A binder to this site on TsaE, a tRNA threonylcarbamoyladenosine biosynthesis protein from Lactobacillales, faces a mixed surface. The site is built largely from loops, where hydrophobic side chains lie among charged groups and exposed backbone. Covering the greasy parts is favorable, but any polar group that loses its water in the process needs a new partner.

Target sequence: MSEIKWHNEKDTEKTAQKLADLVQAGDVICLEGDLGAGKTTFTGYFAHALGINKAIKSPTFTIMREYQMGRLPLYHMDAYRLEETGAEGLGIEEYLEGDGVTVIEWPQFIKEDLETPYLWLTIHKESATERRISLAYNGGRGQELAAELLESLAE

Starting minibinder, 63 residues: SRAEAARRVFELYRAMMRIIDPRDEDDREDARNLVRQFRRLYGGEQPEYLAELEELAAAILNQ

Backbone model:
């Protein structure tokens, strides 16, 4: 199992920047972690690296927010409210198969609805400033992203 | 069924509209986005649901 370590937010930003350089249209990034683990902070750095200069807030109350001003459209989803209902009928396939990159917070609540390739990051809080990041994936593109990200960070 | 899915999504979006803070500009944009998303998915099939969401959003946005 491959892992990344963040000692502070500078490491979080570096990972987000490297991933932003690697993503292509149709890529799906899943961010699992408890409250306060750093999911939205990571997404903010990721969006900034794509050229989106707006403050990023979790879309918990709207499920999905769209940002069109960067290198790629960013579709930022929060599945927290979907534990009981899942994603059926929400049309998420349009985003997942579309022209942008989708970032999903709390992805475990809709995992059975995610049949396209993805990269899955689980953020484990180890202290106030330290995180351990586990990588998983689905599909060939997800595997490629995972491998390229790890390679990029090793440089 | 698609009709059942549309009803569940409508109920979810209606509930979200009710907790929107009309003084928060990001929340106001969320109200617009919920209407846009529902219209895209079900607007032709469920015009009464869409109209209700549009009315709720208008009430938020006219404050």
């Amino acid at each position: 199992m491959s892992e990344i370590k963040w000692h502070n937010e500078k490491d979080t930003e570096k990972t987000a920047q490297k991933l932003a350089d690697l993503v292509q249209a149709g890529d799906v990034i899943c961010l699992e972690g408890d409250l306060g683990a750093g999911k939205t902070t990571f997404t903010g750095y990721f969006a900034h690296a794509l050229g989106i200069n707006k403050a990023i807030k979790s879309p918990t109350f709207t499920i999905m927010r769209e940002y069109q001003m960067g290198r790629l459209p960013l579709y930022h989803m929060d599945a927290y409210r979907l534990e009981e209902t899942g994603a059926e009928g929400l049309g998420i396939e349009e985003y997942l198969e579309g022209d942008g990159v989708t970032v999903i917070e709390w992805p475990q609540f809709i995992k059975e609805d995610l049949e396209t390739p993805y990269l899955w990051l689980t953020i484990h809080k180890e202290s106030a400033t330290e995180r351990r990041i586990s990588l998983a994936y689905n599909g060939g593109r997800g595997q490629e992203l995972a491998a390229e990200l790890l390679e990029s960070l090793a440089e | 069924s698609r009709a059942e899915a549309a009803r569940r999504v409508f109920e979810l979006y209606r509930a979200m509209m009710r907790i929107i803070d009309p003084r928060d500009e990001d929340d106001r944009e969320d109200a617009r986005n919920l209407v846009r998303q529902f219209r895209r998915l079900y607007g032709g099939e469920q015009p009464e649901y869409l109209a209700e969401l549009e009315e709720l959003a208008a009430a938020i946005l006219n404050q």

Every structure and binding effect described here is computed, and none has been measured. Each step mutates the template, meaning the best design so far, and is judged against it. Mutations are always in the binder.

## Step 1: p.Leu41Ala

With p.Leu41Ala, in helix 2, the design ranks lower. Alanine removes most of a hydrophobic side chain, but neither design has a reliable placement on the target, so the loss cannot be traced to a contact. The starting design remains the template.

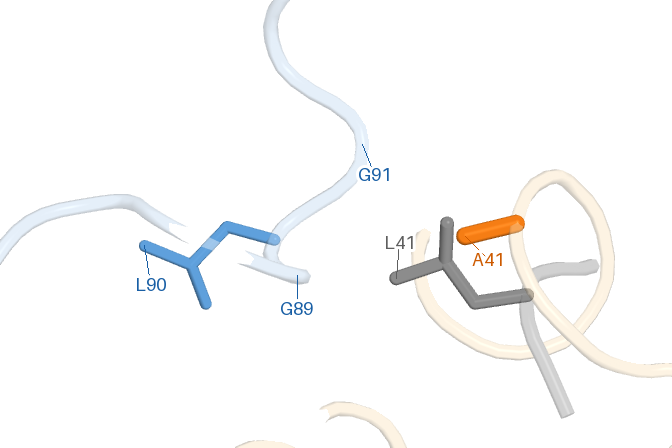
The p.Leu41Ala site, with the old side chain in gray, the new one in orange and target Gly89, Leu90 and Gly91 in blue. The close-ups each come from a single predicted structure, whose polar contacts are dashed; the text counts only contacts that most of the models share.

## Step 2: p.Leu41Met

Computed binding also goes down with p.Leu41Met. Methionine stays hydrophobic while trading leucine's branch for a flexible chain. Shape may therefore matter here, although the binding mode is too uncertain to say. Leu41 stays.

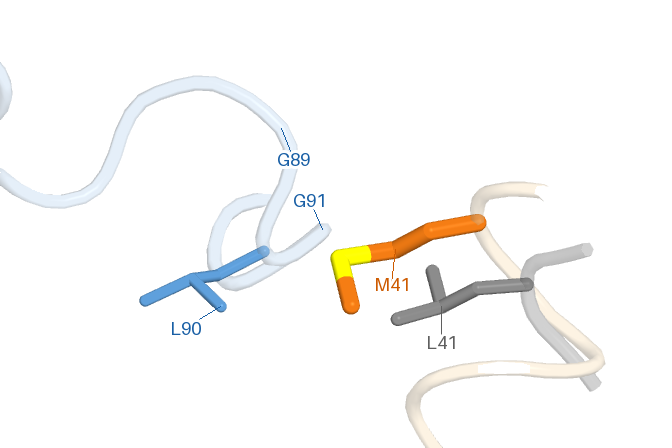
The p.Leu41Met mutation with target Gly89, Leu90 and Gly91.

## Step 3: p.Met16Leu

In helix 1, p.Met16Leu is predicted to be neutral. The two side chains are hydrophobic and similar in volume, which may explain the tolerance, but there are still no dependable contacts to inspect. The template keeps Met16.

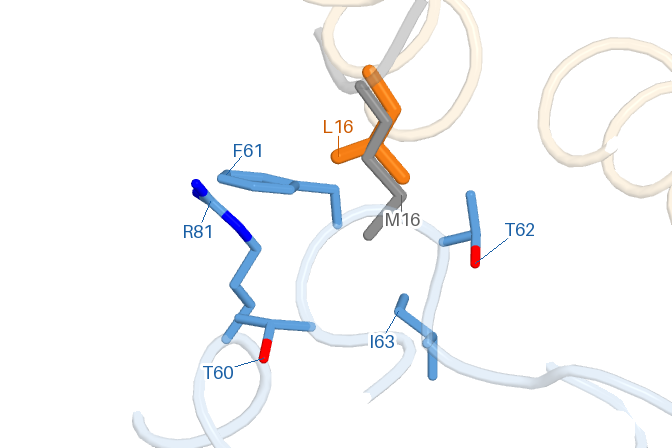
The p.Met16Leu mutation with target Thr60, Phe61, Thr62, Ile63 and Arg81.

## Step 4: p.Gln37Glu

The helix 2 mutation p.Gln37Glu gives a predicted loss and is dropped. Glutamate preserves glutamine's shape but adds a negative charge and gives up its hydrogen-bond donor. With neither design docked convincingly, the cause remains open.

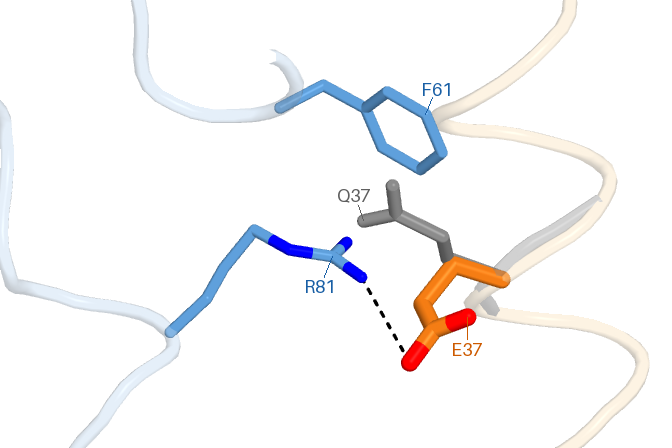
The p.Gln37Glu mutation with target Phe61 and Arg81, the old binder superimposed on the new pose.

## Step 5: p.Ile19Glu

The design carrying p.Ile19Glu ranks higher and becomes the template. The binder now has a well-defined position in the model. Glu19, in helix 1, rests against target Phe61 and forms a salt bridge with target Arg81. Glutamate plausibly suits this spot because its methylene groups can meet the ring while its carboxylate pairs with the positive charge, which isoleucine cannot do.

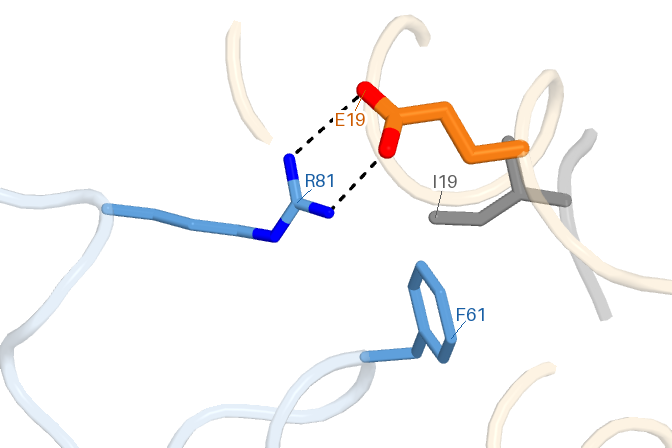
The p.Ile19Glu mutation with target Phe61 and Arg81.

## Step 6: p.Gln37His

Computed binding is essentially unchanged by p.Gln37His. Gln37 hydrogen-bonds to the backbone of target Thr62 and Met64, whereas histidine lies against target Leu90 and bonds to its backbone. One set of interactions appears to compensate for the other. Gln37 is retained.

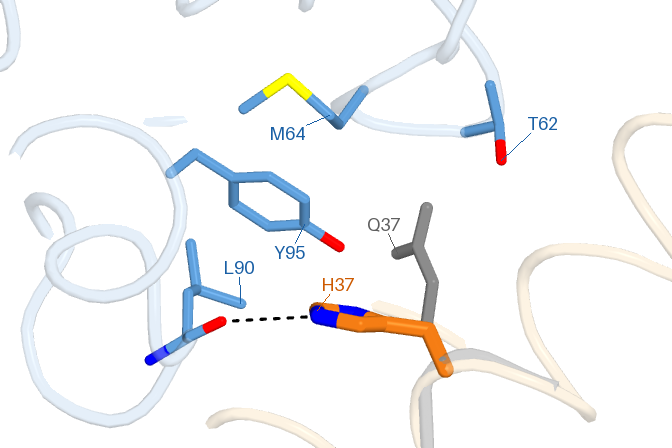
The p.Gln37His mutation with target Thr62, Met64, Leu90 and Tyr95.

## Step 7: p.Arg8Asn, p.Leu34Ile and p.Gln37Gly

Together, p.Arg8Asn, p.Leu34Ile and p.Gln37Gly cause a large predicted loss. In the template, Arg8 of helix 1 pairs with target Glu88, Leu34 of helix 2 touches target Thr62, and Gln37 bonds to target backbone. The variant no longer has a trustworthy binding mode. Glycine may also destabilize the helix, but no single mutation can be blamed, and all are discarded.

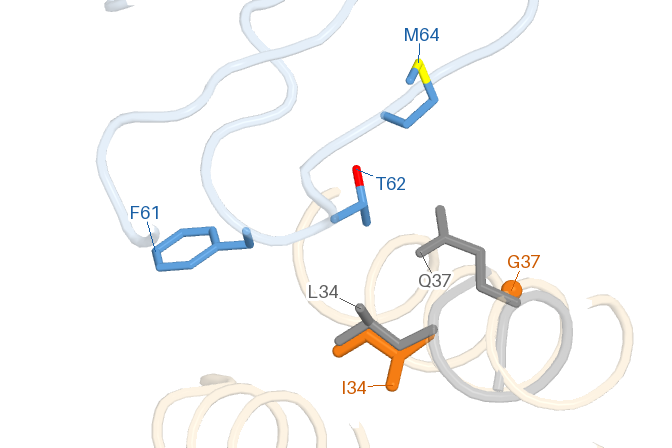
The p.Leu34Ile and p.Gln37Gly mutations with target Phe61, Thr62 and Met64.

## Step 8: p.Leu41Ala

On the template containing Glu19, p.Leu41Ala is again predicted to be deleterious. This time the contacts suggest a reason: leucine nestles against target Leu90, while alanine only grazes target Gly89. A methyl group seems too short to maintain the hydrophobic contact, and Leu41 stays.

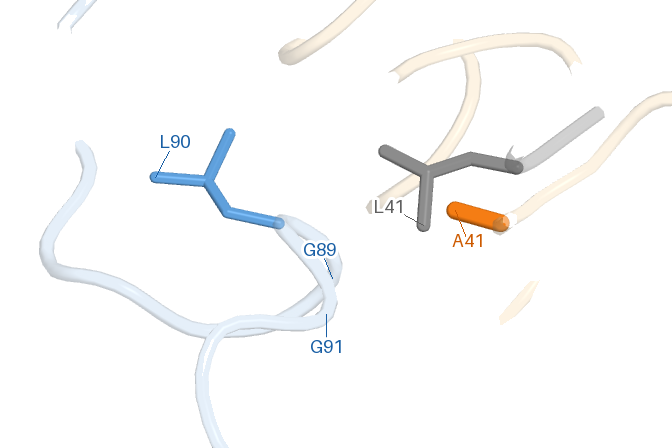
The p.Leu41Ala mutation with target Gly89, Leu90 and Gly91.

## Step 9: p.Glu19Asp, p.Leu34Phe and p.Leu41Val

The combination of p.Glu19Asp, p.Leu34Phe and p.Leu41Val ranks far lower, and its placement becomes uncertain. Aspartate may fall short of target Arg81, phenylalanine may crowd target Thr62, and valine may not reach target Leu90. This step cannot separate those possibilities. The template is unchanged.

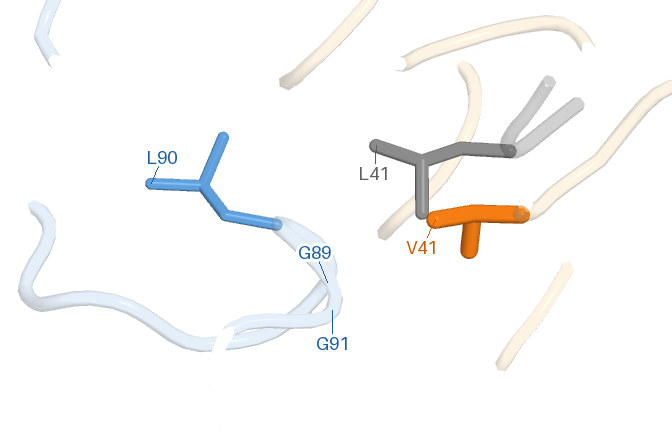
The p.Leu41Val mutation with target Gly89, Leu90 and Gly91.

## Step 10: p.Arg8Lys

The ranking holds about level with p.Arg8Lys. Arginine makes a salt bridge with target Glu88, while lysine, though also positive, finds no lasting partner on the target. That bridge therefore seems to contribute little, perhaps because water competes well for both charges. Arg8 remains.

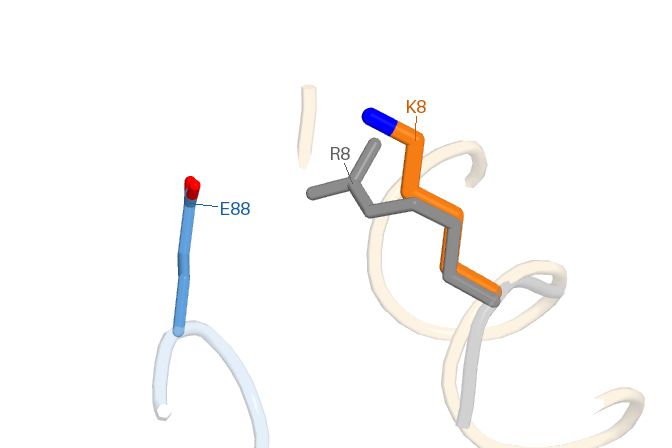
The p.Arg8Lys mutation with target Glu88.

## Step 11: p.Leu34Thr

The prediction for p.Leu34Thr is neutral. Leucine's packing against target Thr62 gives way to hydrogen bonds with that residue and the backbone of target Phe61. Elsewhere, binder Asp30 gains a bond to the same Phe61 backbone, and binder Gln37 loses its bond to the backbone of target Thr62. The exchanges appear to balance, and the template keeps Leu34.

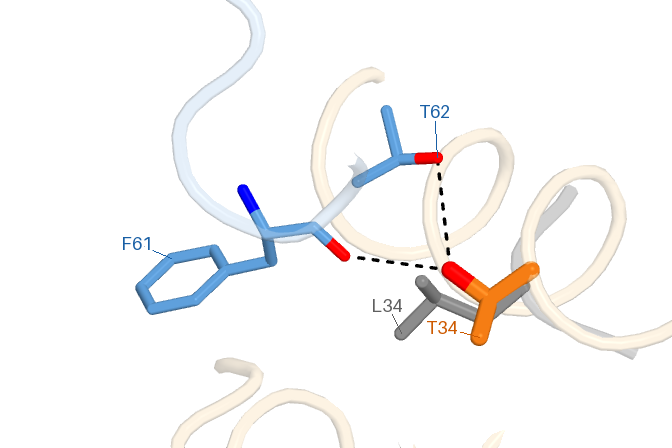
The p.Leu34Thr mutation with target Phe61 and Thr62.

## Step 12: p.Asp27Gln

Computed binding goes up with p.Asp27Gln, which enters the template. At this helix 2 position, aspartate only brushes target Phe61, whereas glutamine settles against it. A longer, uncharged side chain is probably a better neighbor for the ring, since an amide costs less to withdraw from water than a carboxylate.

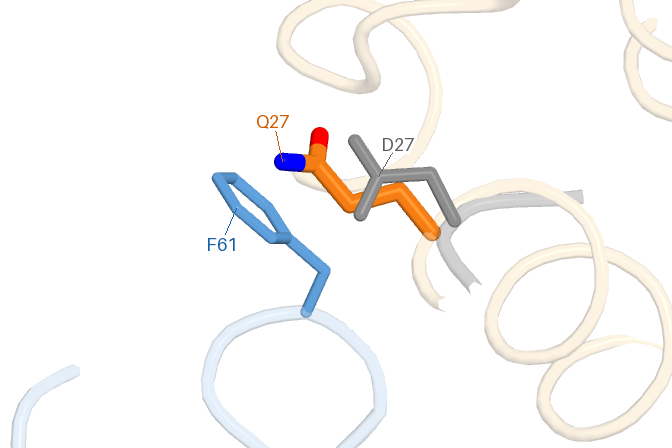
The p.Asp27Gln mutation with target Phe61.

## Step 13: p.Leu12His

In helix 1, p.Leu12His is predicted to be strongly deleterious. Leu12 makes only glancing contact with target Arg81, Leu82 and Thr85, yet with histidine the binder cannot be placed reliably. Such light contacts do not explain so large an effect. Leucine may support the binder's own fold, and it is kept.

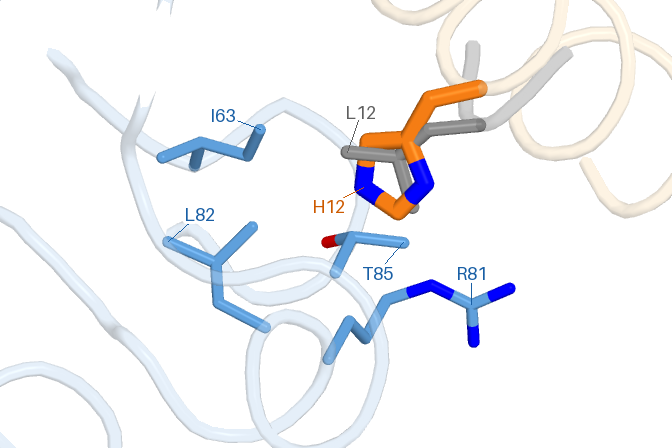
The p.Leu12His mutation with target Ile63, Arg81, Leu82 and Thr85.

## Step 14: p.Asp30Asn

A predicted loss follows p.Asp30Asn in helix 2. Both side chains sit against target Phe61 and Thr62, but the salt bridge with target Arg65 becomes a hydrogen bond, and a backbone hydrogen bond to Thr62 disappears. Binder Gln27 also leaves Phe61, while binder Tyr42 gains contact with target Gly89. Because the two side chains are so alike in shape, charge is the likely difference. Asp30 stays.

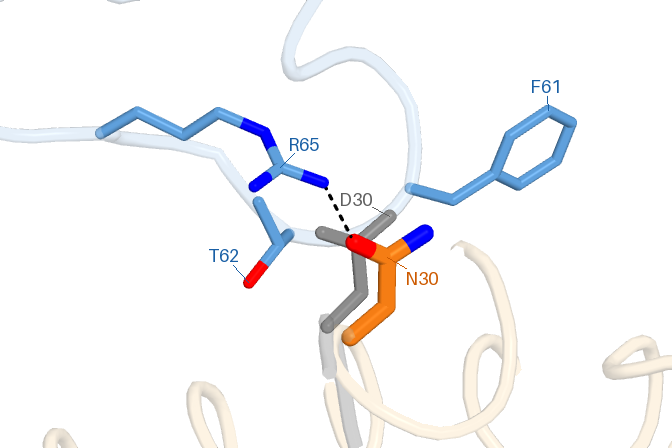
The p.Asp30Asn mutation with target Phe61, Thr62 and Arg65.

## Step 15: p.Tyr13Phe, p.Ile20Val and p.Leu34Asn

Jointly, p.Tyr13Phe, p.Ile20Val and p.Leu34Asn are predicted to be beneficial, and all join the template. Phe13 in helix 1 and Val20 in the loop preserve their predecessors' contacts with target Leu90 and Phe61, respectively. Asn34 keeps the packing against target Thr62 and adds hydrogen bonds to it and to the Phe61 backbone.

Other binder residues adjust. Leu12 now meets target Ile63, Asp30 bonds to the backbone of target Phe61, and Asp26 loses its packing against target Lys57. Gln37 exchanges its backbone partners for a hydrogen bond with target Tyr95. Asparagine's blend of packing and hydrogen bonding may help, but the gain can be assigned only to the whole set.

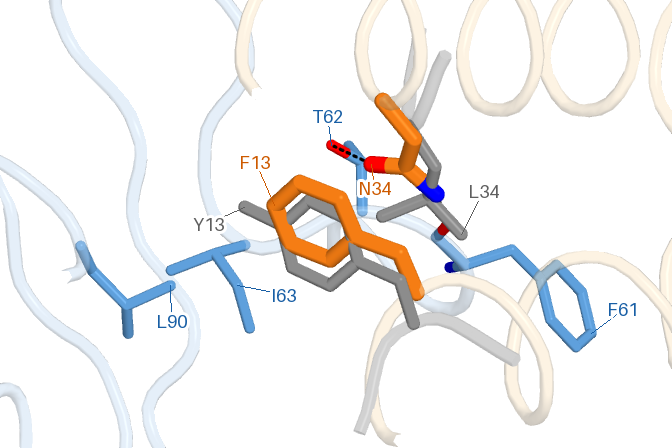
The p.Leu34Asn and p.Tyr13Phe mutations with target Phe61, Thr62, Ile63 and Leu90.

## Step 16: p.Asp30Leu

With p.Asp30Leu, computed binding goes down sharply. Leucine touches target Phe61, Thr62 and Arg65, but the Arg65 salt bridge and the bond to the Phe61 backbone vanish. Binder Gln37 also loses its bond to target Tyr95. As with asparagine, packing apparently cannot replace the carboxylate, and the template keeps Asp30.

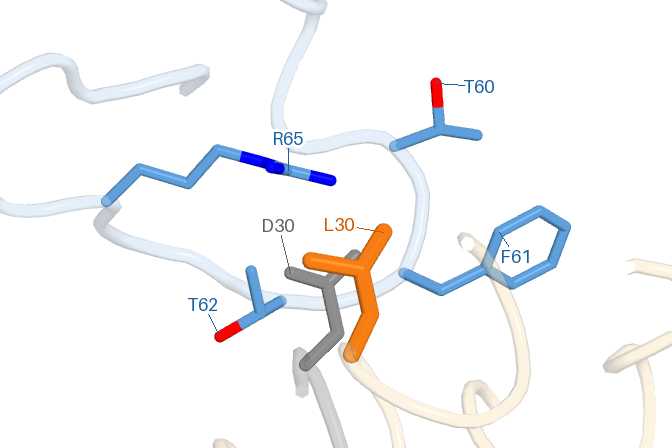
The p.Asp30Leu mutation with target Thr60, Phe61, Thr62 and Arg65.

## What the predictions favor

The best design is the template from step 15, carrying p.Tyr13Phe, p.Ile19Glu, p.Ile20Val, p.Asp27Gln and p.Leu34Asn. It ranks far higher than the start, and its interface is predicted with confidence.

Final sequence: SRAEAARRVFELFRAMMREVDPRDEDQREDARNNVRQFRRLYGGEQPEYLAELEELAAAILNQ

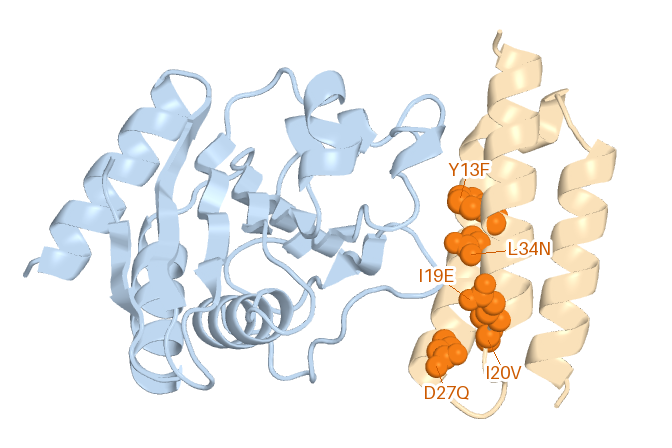
The whole final complex, with the target in pale blue, the binder in pale orange and side chains that differ from the start as orange spheres.

The predictions favor a binder that surrounds target Phe61 and offers acids to the nearby arginines. Binder Glu19 pairs with target Arg81, and binder Asp30 with target Arg65. Both also touch Phe61, as do the binder's hydrophobic Met16 and Val20 and its uncharged Gln27. A second hydrophobic patch forms where binder Val9, Phe13 and Leu41 cover target Leu90.

Polar side chains suit the stretch between, with binder Asn33 and Asn34 bonding to target Thr62 and nearby backbone, and binder Gln37 to target Tyr95. Earlier templates tolerate threonine at 34 and histidine at 37. Binder Arg8, Asp26 and Arg40 form salt bridges with target Glu88, Lys57 and Glu94, respectively, although the first appears dispensable and the others are untested.

Among single mutations, the predictions argue against removing the charge at binder position 30, putting histidine at 12, or replacing Leu41 with alanine or methionine. Glutamate at 37 is also disfavored, at least in the starting design.